# Fitting a minibinder to a nucleic acid-binding protein

Our target was a nucleic acid-binding protein from Syntrophomonadaceae, or possibly one domain of it. The site was a set of strands and neighboring loops, where tyrosines and aliphatic side chains lay among serines and charged groups.

The target's sequence: MCDDQTRIYYQHLKQGELWLQYCLNCQEHTFYPRSHCPGCLDQQLEWRKSQGQGRVYSYSIIHVQSLADDDVPYIYSLVTLDEGVRLATRIVDCSPEAVHVDMGVEMVVRAINGQLMPVFKPVAGLKSQA

The starting binder, 64 residues long: GYFEMVILKDNSRKSIKEAFEFARLVAEEIIKVMDLSEEEFKELMSYKIIIKDGFVRINFYYNN

This is the structural model for those sequences.
Amino acid sequence: MCDDQTRIYYQHLKQGELWLQYCLNCQEHTFYPRSHCPGCLDQQLEWRKSQGQGRVYSYSIIHVQSLADDDVPYIYSLVTLDEGVRLATRIVDCSPEAVHVDMGVEMVVRAINGQLMPVFKPVAGLKSQA
Amino acid sequence: GYFEMVILKDNSRKSIKEAFEFARLVAEEIIKVMDLSEEEFKELMSYKIIIKDGFVRINFYYNN
Repeated sequence: MCDDQTRIYYQHLKQGELWLQYCLNCQEHTFYPRSHCPGCLDQQLEWRKSQGQGRVYSYSIIHVQSLADDDVPYIYSLVTLDEGVRLATRIVDCSPEAVHVDMGVEMVVRAINGQLMPVFKPVAGLKSQA
Repeated sequence: GYFEMVILKDNSRKSIKEAFEFARLVAEEIIKVMDLSEEEFKELMSYKIIIKDGFVRINFYYNN
């Protein structure tokens, strides 16, 4: 934790919630907790809870042996949230053969190597939806 | 070697730039999970970008 915005982000993760910042000047969400909007440098950032819904933008199947507790292979992915931001994370509860671009996913919070992280799993019962 | 594939939606110019950005993130993930320095990573891994069949792919090679 290097600043107060990062602390707030992780406090929400402890509650099972992914929160994003919203720049009032740019009228768009931004990810990665900051004190200033990265686009306009304004300080009018609000915290807003993400709906936790998104789609796989790209992915990689990681086969390299980890030092500790990672089960390999695992899916590392860029997920585009419905709010329009992208985050690099893992796809869980999904076989490597089932992951695909544009796959619908929903957020869950899990501990990965001792750190809470918003990860994503396939949307149950809705994966036929484009 | 050991291969990691990055699969993107299409092979447009925007998608090529985004493939480079994602390749950096994958490299950072590999560095983290293997507890490597950047110097050790450069000695162990190389990569190639392949644009083929409507996809942009990045193959990583793990030099043992």

Every structure and outcome here reflected a computed view of the interface, not a measurement at the bench.

At the outset, the binder's first strand ran beside target Y59 and S60. Its first helix set F22 against the target's strands, while binder E18 and E29 formed salt bridges with target R86 and R90. A script chose the swaps, making each mutant from the best design so far, which we'll call the template.

## The first strand and the end of the helix

We began with I to R at position 7 and M to K at position 34, and predicted affinity stayed about level. Binder I7 had rested on target Y59 and V101, with a backbone hydrogen bond to Y59; the arginine only grazed the surface. Position 34 lost its contact with target V64. New backbone bonds from binder E4 to target S60 and I61 may have compensated. The template was unchanged.

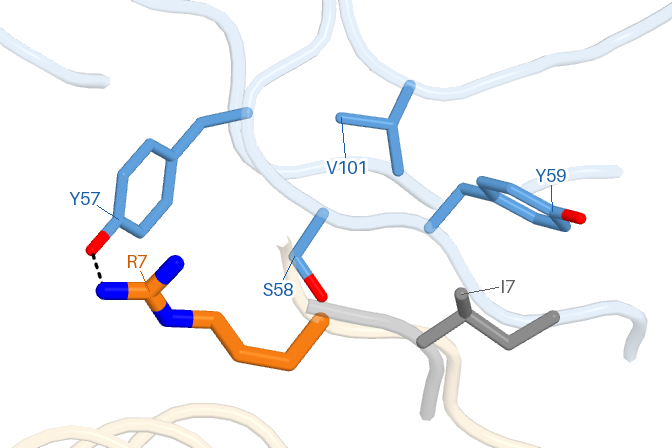
I to R at position 7, with the old side chain gray, the new one orange, and target Y57, S58, Y59 and V101 blue. Each close-up shows one of several predicted models, with close polar atoms joined by dashes; only those that persist from model to model count as bonds in the text.

I to F at position 31 was favored by the calculation, and this mutant became the template. Neither side chain at this helix position touched the target consistently, so direct contact did not explain the gain. Elsewhere, binder E4 and V6 gained backbone hydrogen bonds along target S58 to S60, while binder Y2 came off target H63 and V64. The swap may have acted indirectly, by reseating the strand.

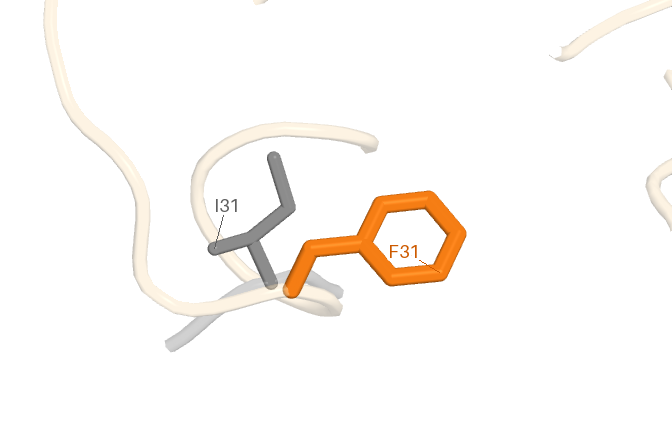
I to F at position 31, with no target residue near enough to draw.

## The helix face and the strands around it

With F to Y at position 22, predicted affinity decreased. The phenylalanine had nestled against target S58, Y59, S60, Y76, S77 and L78, whereas the mutant could not be placed reliably. Tyrosine adds only a hydroxyl, so this patch may have had little tolerance for extra bulk or polarity.

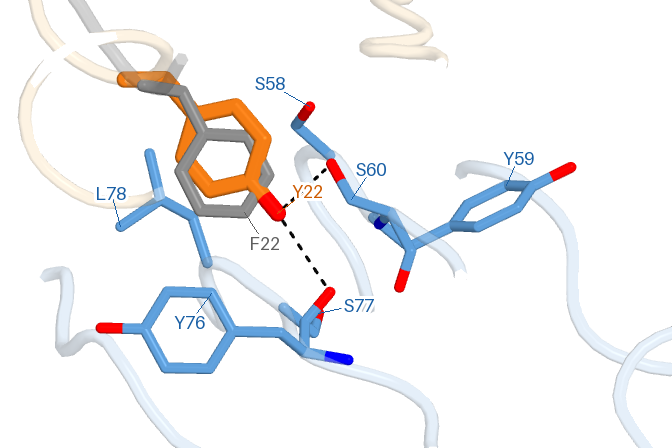
F to Y at position 22, among target S58, Y59, S60, Y76, S77 and L78.

E to D at position 29, together with K to F at position 32, was expected to hurt. Binder E29 had made a hydrogen bond to target Y74 and a salt bridge to R90, while binder K32, in the following loop, leaned on target L67. The mutant's position was uncertain. A shorter acid might have fallen short of its partners, but either swap could have been responsible.

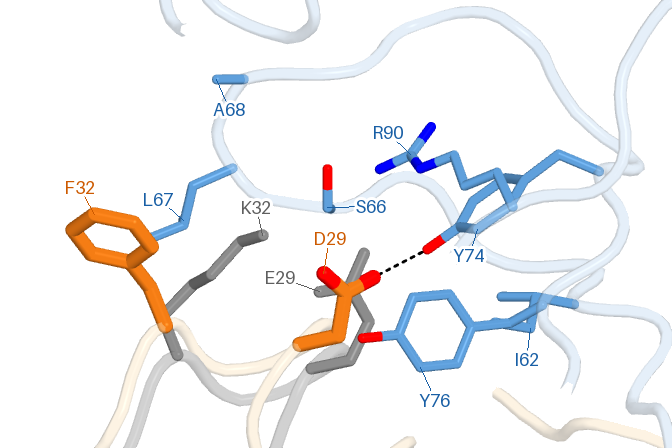
E to D at position 29 and K to F at position 32, near target residues including L67, Y74, Y76 and R90.

A mutant with F to T at position 55 and Y to S at position 62 was predicted to bind worse. These rings on the binder's third strand had met target V101 and V64, respectively. No dependable arrangement emerged without them. Small polar replacements may have cost hydrophobic contact or unsettled the binder's own fold.

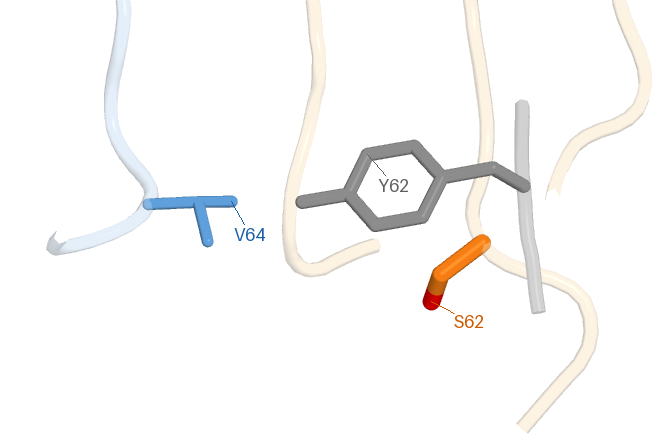
Y to S at position 62 beside target V64, with the mutant laid onto the earlier design's pose.

F to M at position 3 plus F to R at position 22 was strongly disfavored by the calculation. Binder F3 had only brushed target S60 and I61, while F22 had covered a broad patch. Burying a charge there seemed the likelier problem, although the swaps were not separated and the mutant's contacts could not be trusted.

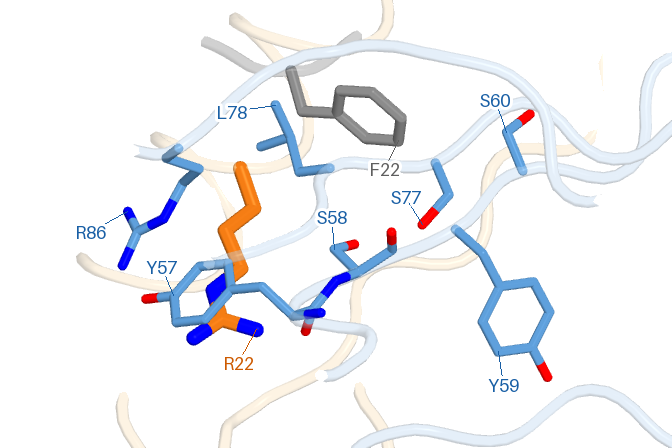
F to R at position 22, laid onto the earlier design's pose, near target Y57, S58, Y59, S60, S77, L78 and R86.

Predicted affinity decreased with F to L at position 3 and F to W at position 22. Again a marginal strand contact and a central helix contact changed together, and no clear binding geometry resulted. Tryptophan kept the aromatic character, but its larger ring system may have fitted poorly.

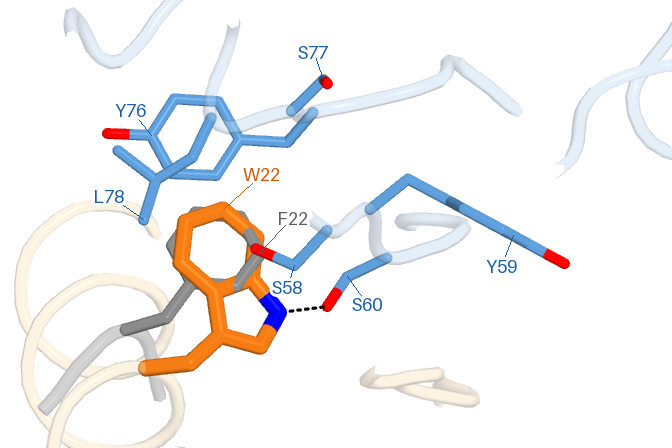
F to W at position 22, among target S58, Y59, S60, Y76, S77 and L78.

## Along the paired strands

V to T at position 6 was expected to give a weaker binder. The valine had lain against target Y59, with its backbone hydrogen-bonded to S58 and Y59. Threonine has nearly the same shape, so trading a methyl for a hydroxyl may have spoiled a nonpolar contact. The mutant's placement was too uncertain to confirm that.

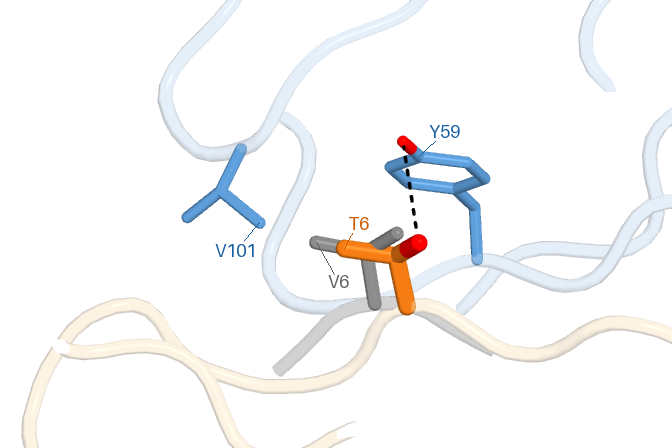
V to T at position 6, with target Y59 and V101.

Next door, M to I at position 5 increased predicted affinity and entered the template. Both residues merely skimmed target S58, Y59 and S60. Binder I7 gained contact with target S58, while binder L8 and Y62 eased away from target Y57 and V64. Isoleucine branches close to the backbone and suits strands, so it may have steadied this one.

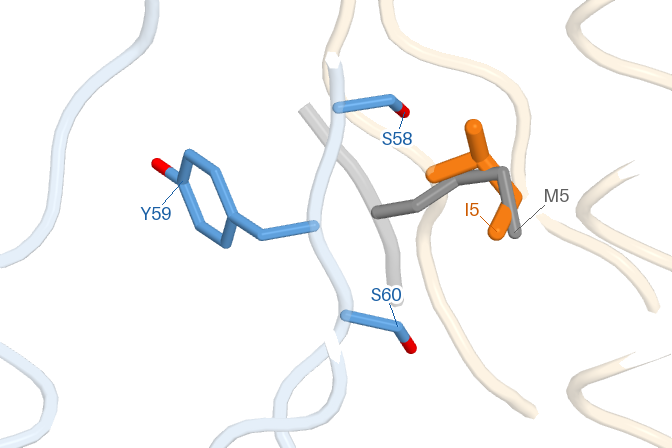
M to I at position 5, alongside target S58, Y59 and S60.

The calculation disfavored L to E at position 8 combined with F to Q at position 55. The glutamate settled against target V101, which the leucine had hardly reached, but the glutamine kept little of the phenylalanine's contact with that same valine. The missing ring, or an acid in the neighborhood of target D102, could have explained the loss.

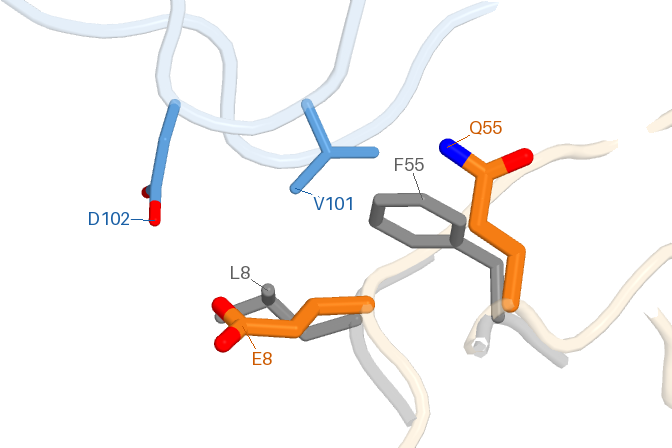
L to E at position 8 and F to Q at position 55, with target V101 and D102.

E to R at position 4 with L to R at position 8 was predicted to bind better, and both swaps were carried forward. Position 4 kept its backbone bond to target S60. Binder R8 lay against target V101 and formed a salt bridge with D102, although the bridge from binder E18 to target R86 dropped out. Arginine's long stem and positive tip plausibly suited a valine beside an acid, but R8 was never tested alone.

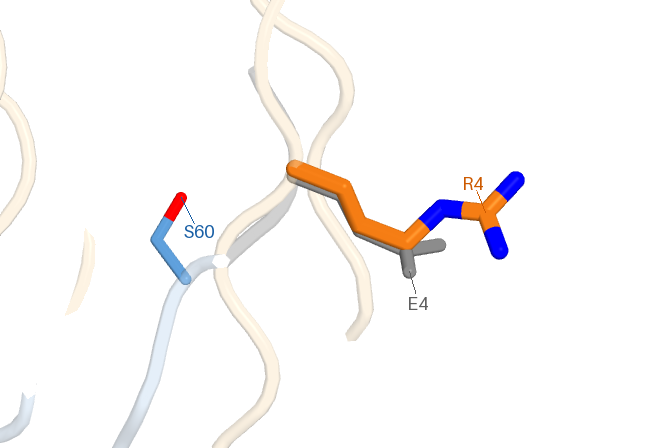
E to R at position 4, beside target S60.

## The loops, the helix and the flanking contacts

D to K at position 10 and M to K at position 34 were together expected to help, and both joined the template. Neither loop position had held a lasting contact. Afterward, binder K34 still had none, and K10 sat near the similarly charged target R86. Binder V26 did gain contact with target I62, but the swapped residues' own contacts left the improvement unexplained.

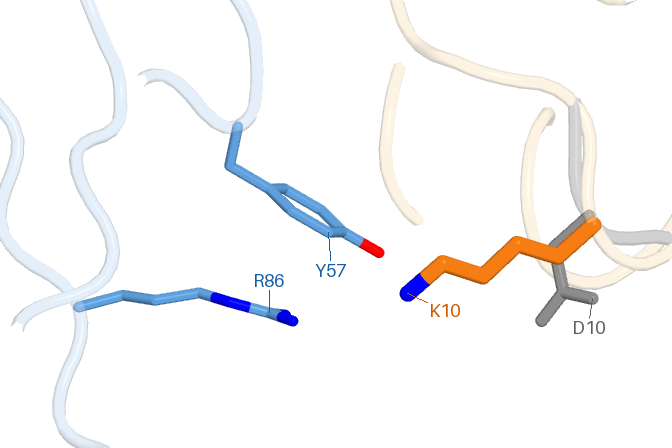
D to K at position 10, near target Y57 and R86.

With E to W at position 18 and I to H at position 30, predicted affinity decreased sharply. In this template, binder E18 had a hydrogen bond to target Y57 and once more bridged to R86. Tryptophan touched Y57, L78 and R86 but supplied neither polar link. Histidine kept the isoleucine's contact with target V64 while losing I62 and the backbone bond to S66. Both losses along the helix may have mattered.

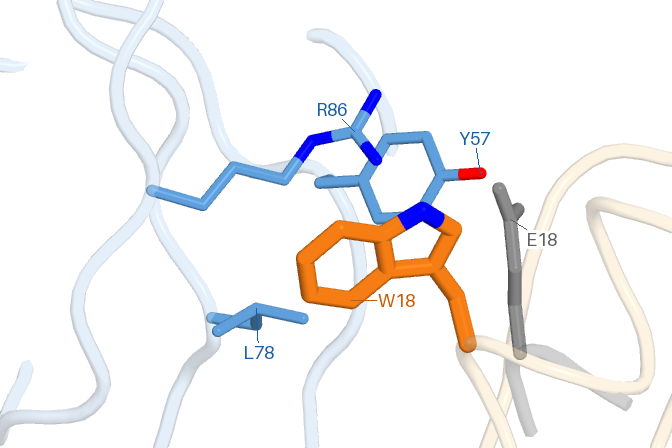
E to W at position 18, with target Y57, L78 and R86.

I to T at position 5, paired with F to L at position 55, was expected to make a weaker binder. Threonine retained only a glancing contact with target Y59, and leucine still reached target V101. With so little change at the interface, poorer packing inside the binder was one possibility.

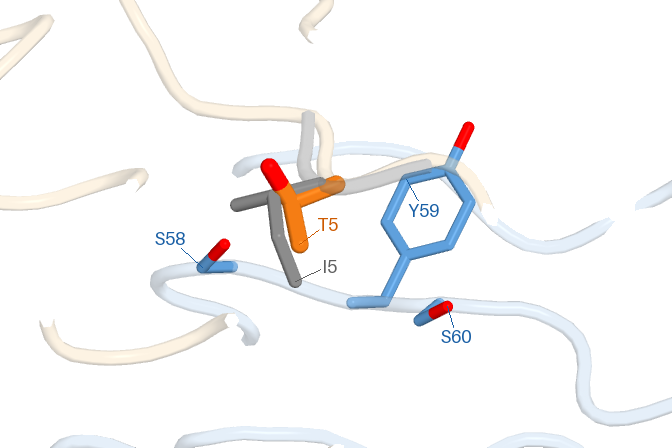
I to T at position 5, alongside target S58, Y59 and S60.

The mutant carrying K to N at position 10 and F to Y at position 22 was predicted to bind far worse. Asparagine made no persistent contact. Tyrosine kept the phenylalanine's neighbors and even added hydrogen bonds to the backbone of target Y76 and S77. Those bonds may not have repaid the cost of burying a hydroxyl. That reading agreed with the earlier result for tyrosine alone, though position 10 could also have contributed.

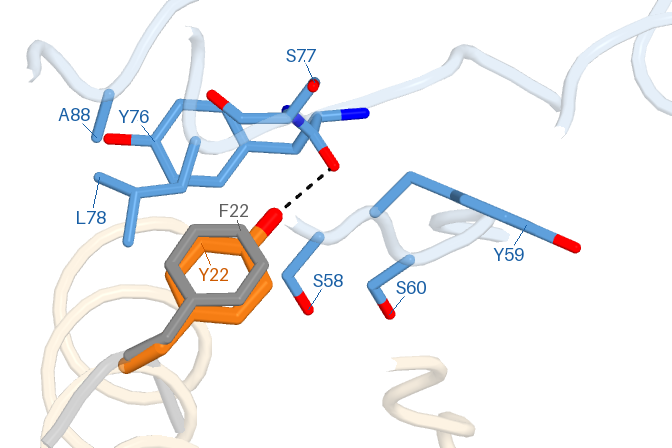
F to Y at position 22, among target S58, Y59, S60, Y76, S77, L78 and A88.

Y to R at position 62 was disfavored by the calculation. The tyrosine had by then only lightly touched target V64, and the arginine found no regular partner. So small a change in contacts offered little explanation.

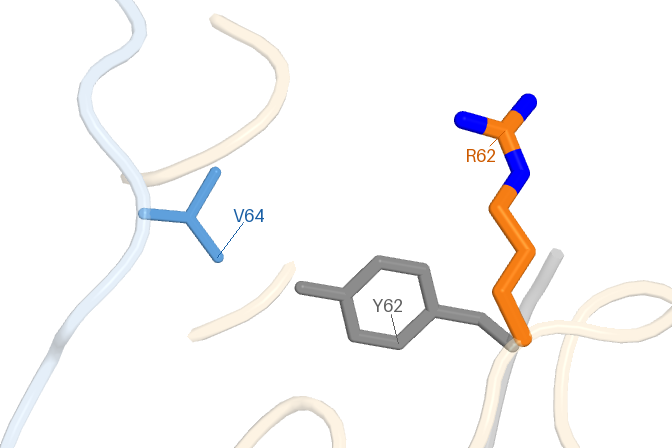
Y to R at position 62, near target V64.

## What this target wanted from a binder

The best design overall: GYFRIVIRKKNSRKSIKEAFEFARLVAEEIFKVKDLSEEEFKELMSYKIIIKDGFVRINFYYNN

It carried E to R at position 4, M to I at 5, L to R at 8, D to K at 10, I to F at 31 and M to K at 34. It was predicted to bind far better than the start, with a confidently modelled interface.

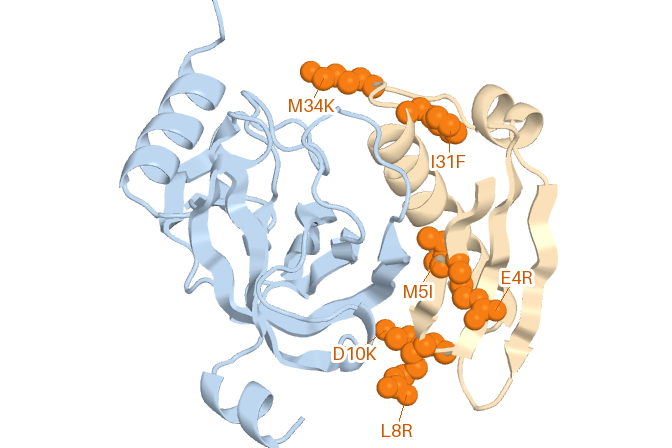
The final complex, with the target pale blue, the binder pale orange, and side chains that differ from the start as orange spheres.

The predictions favored a binder strand paired through its backbone with target S58 to S60, with nonpolar, branched side chains at binder positions 5 and 6. Near target V101 and D102, the preferred designs had arginine at position 8 and phenylalanine at 55.

On the helix, the predictions favored phenylalanine at position 22, flanked by glutamates at 18 and 29 that each reached a target tyrosine and arginine. Aliphatic residues at 26 and 30 covered the region of target I62 and V64. Several of these preferences rested on paired swaps, and position 26 was never varied.

The changes to avoid, by these calculations, were a larger or more polar residue at 22, threonine at 6, and combinations that replaced the helix glutamates or the ring at 55. Positions with little direct contact, such as 5 and 31, still improved predicted affinity, while extra hydrogen bonds alone did not guarantee a gain.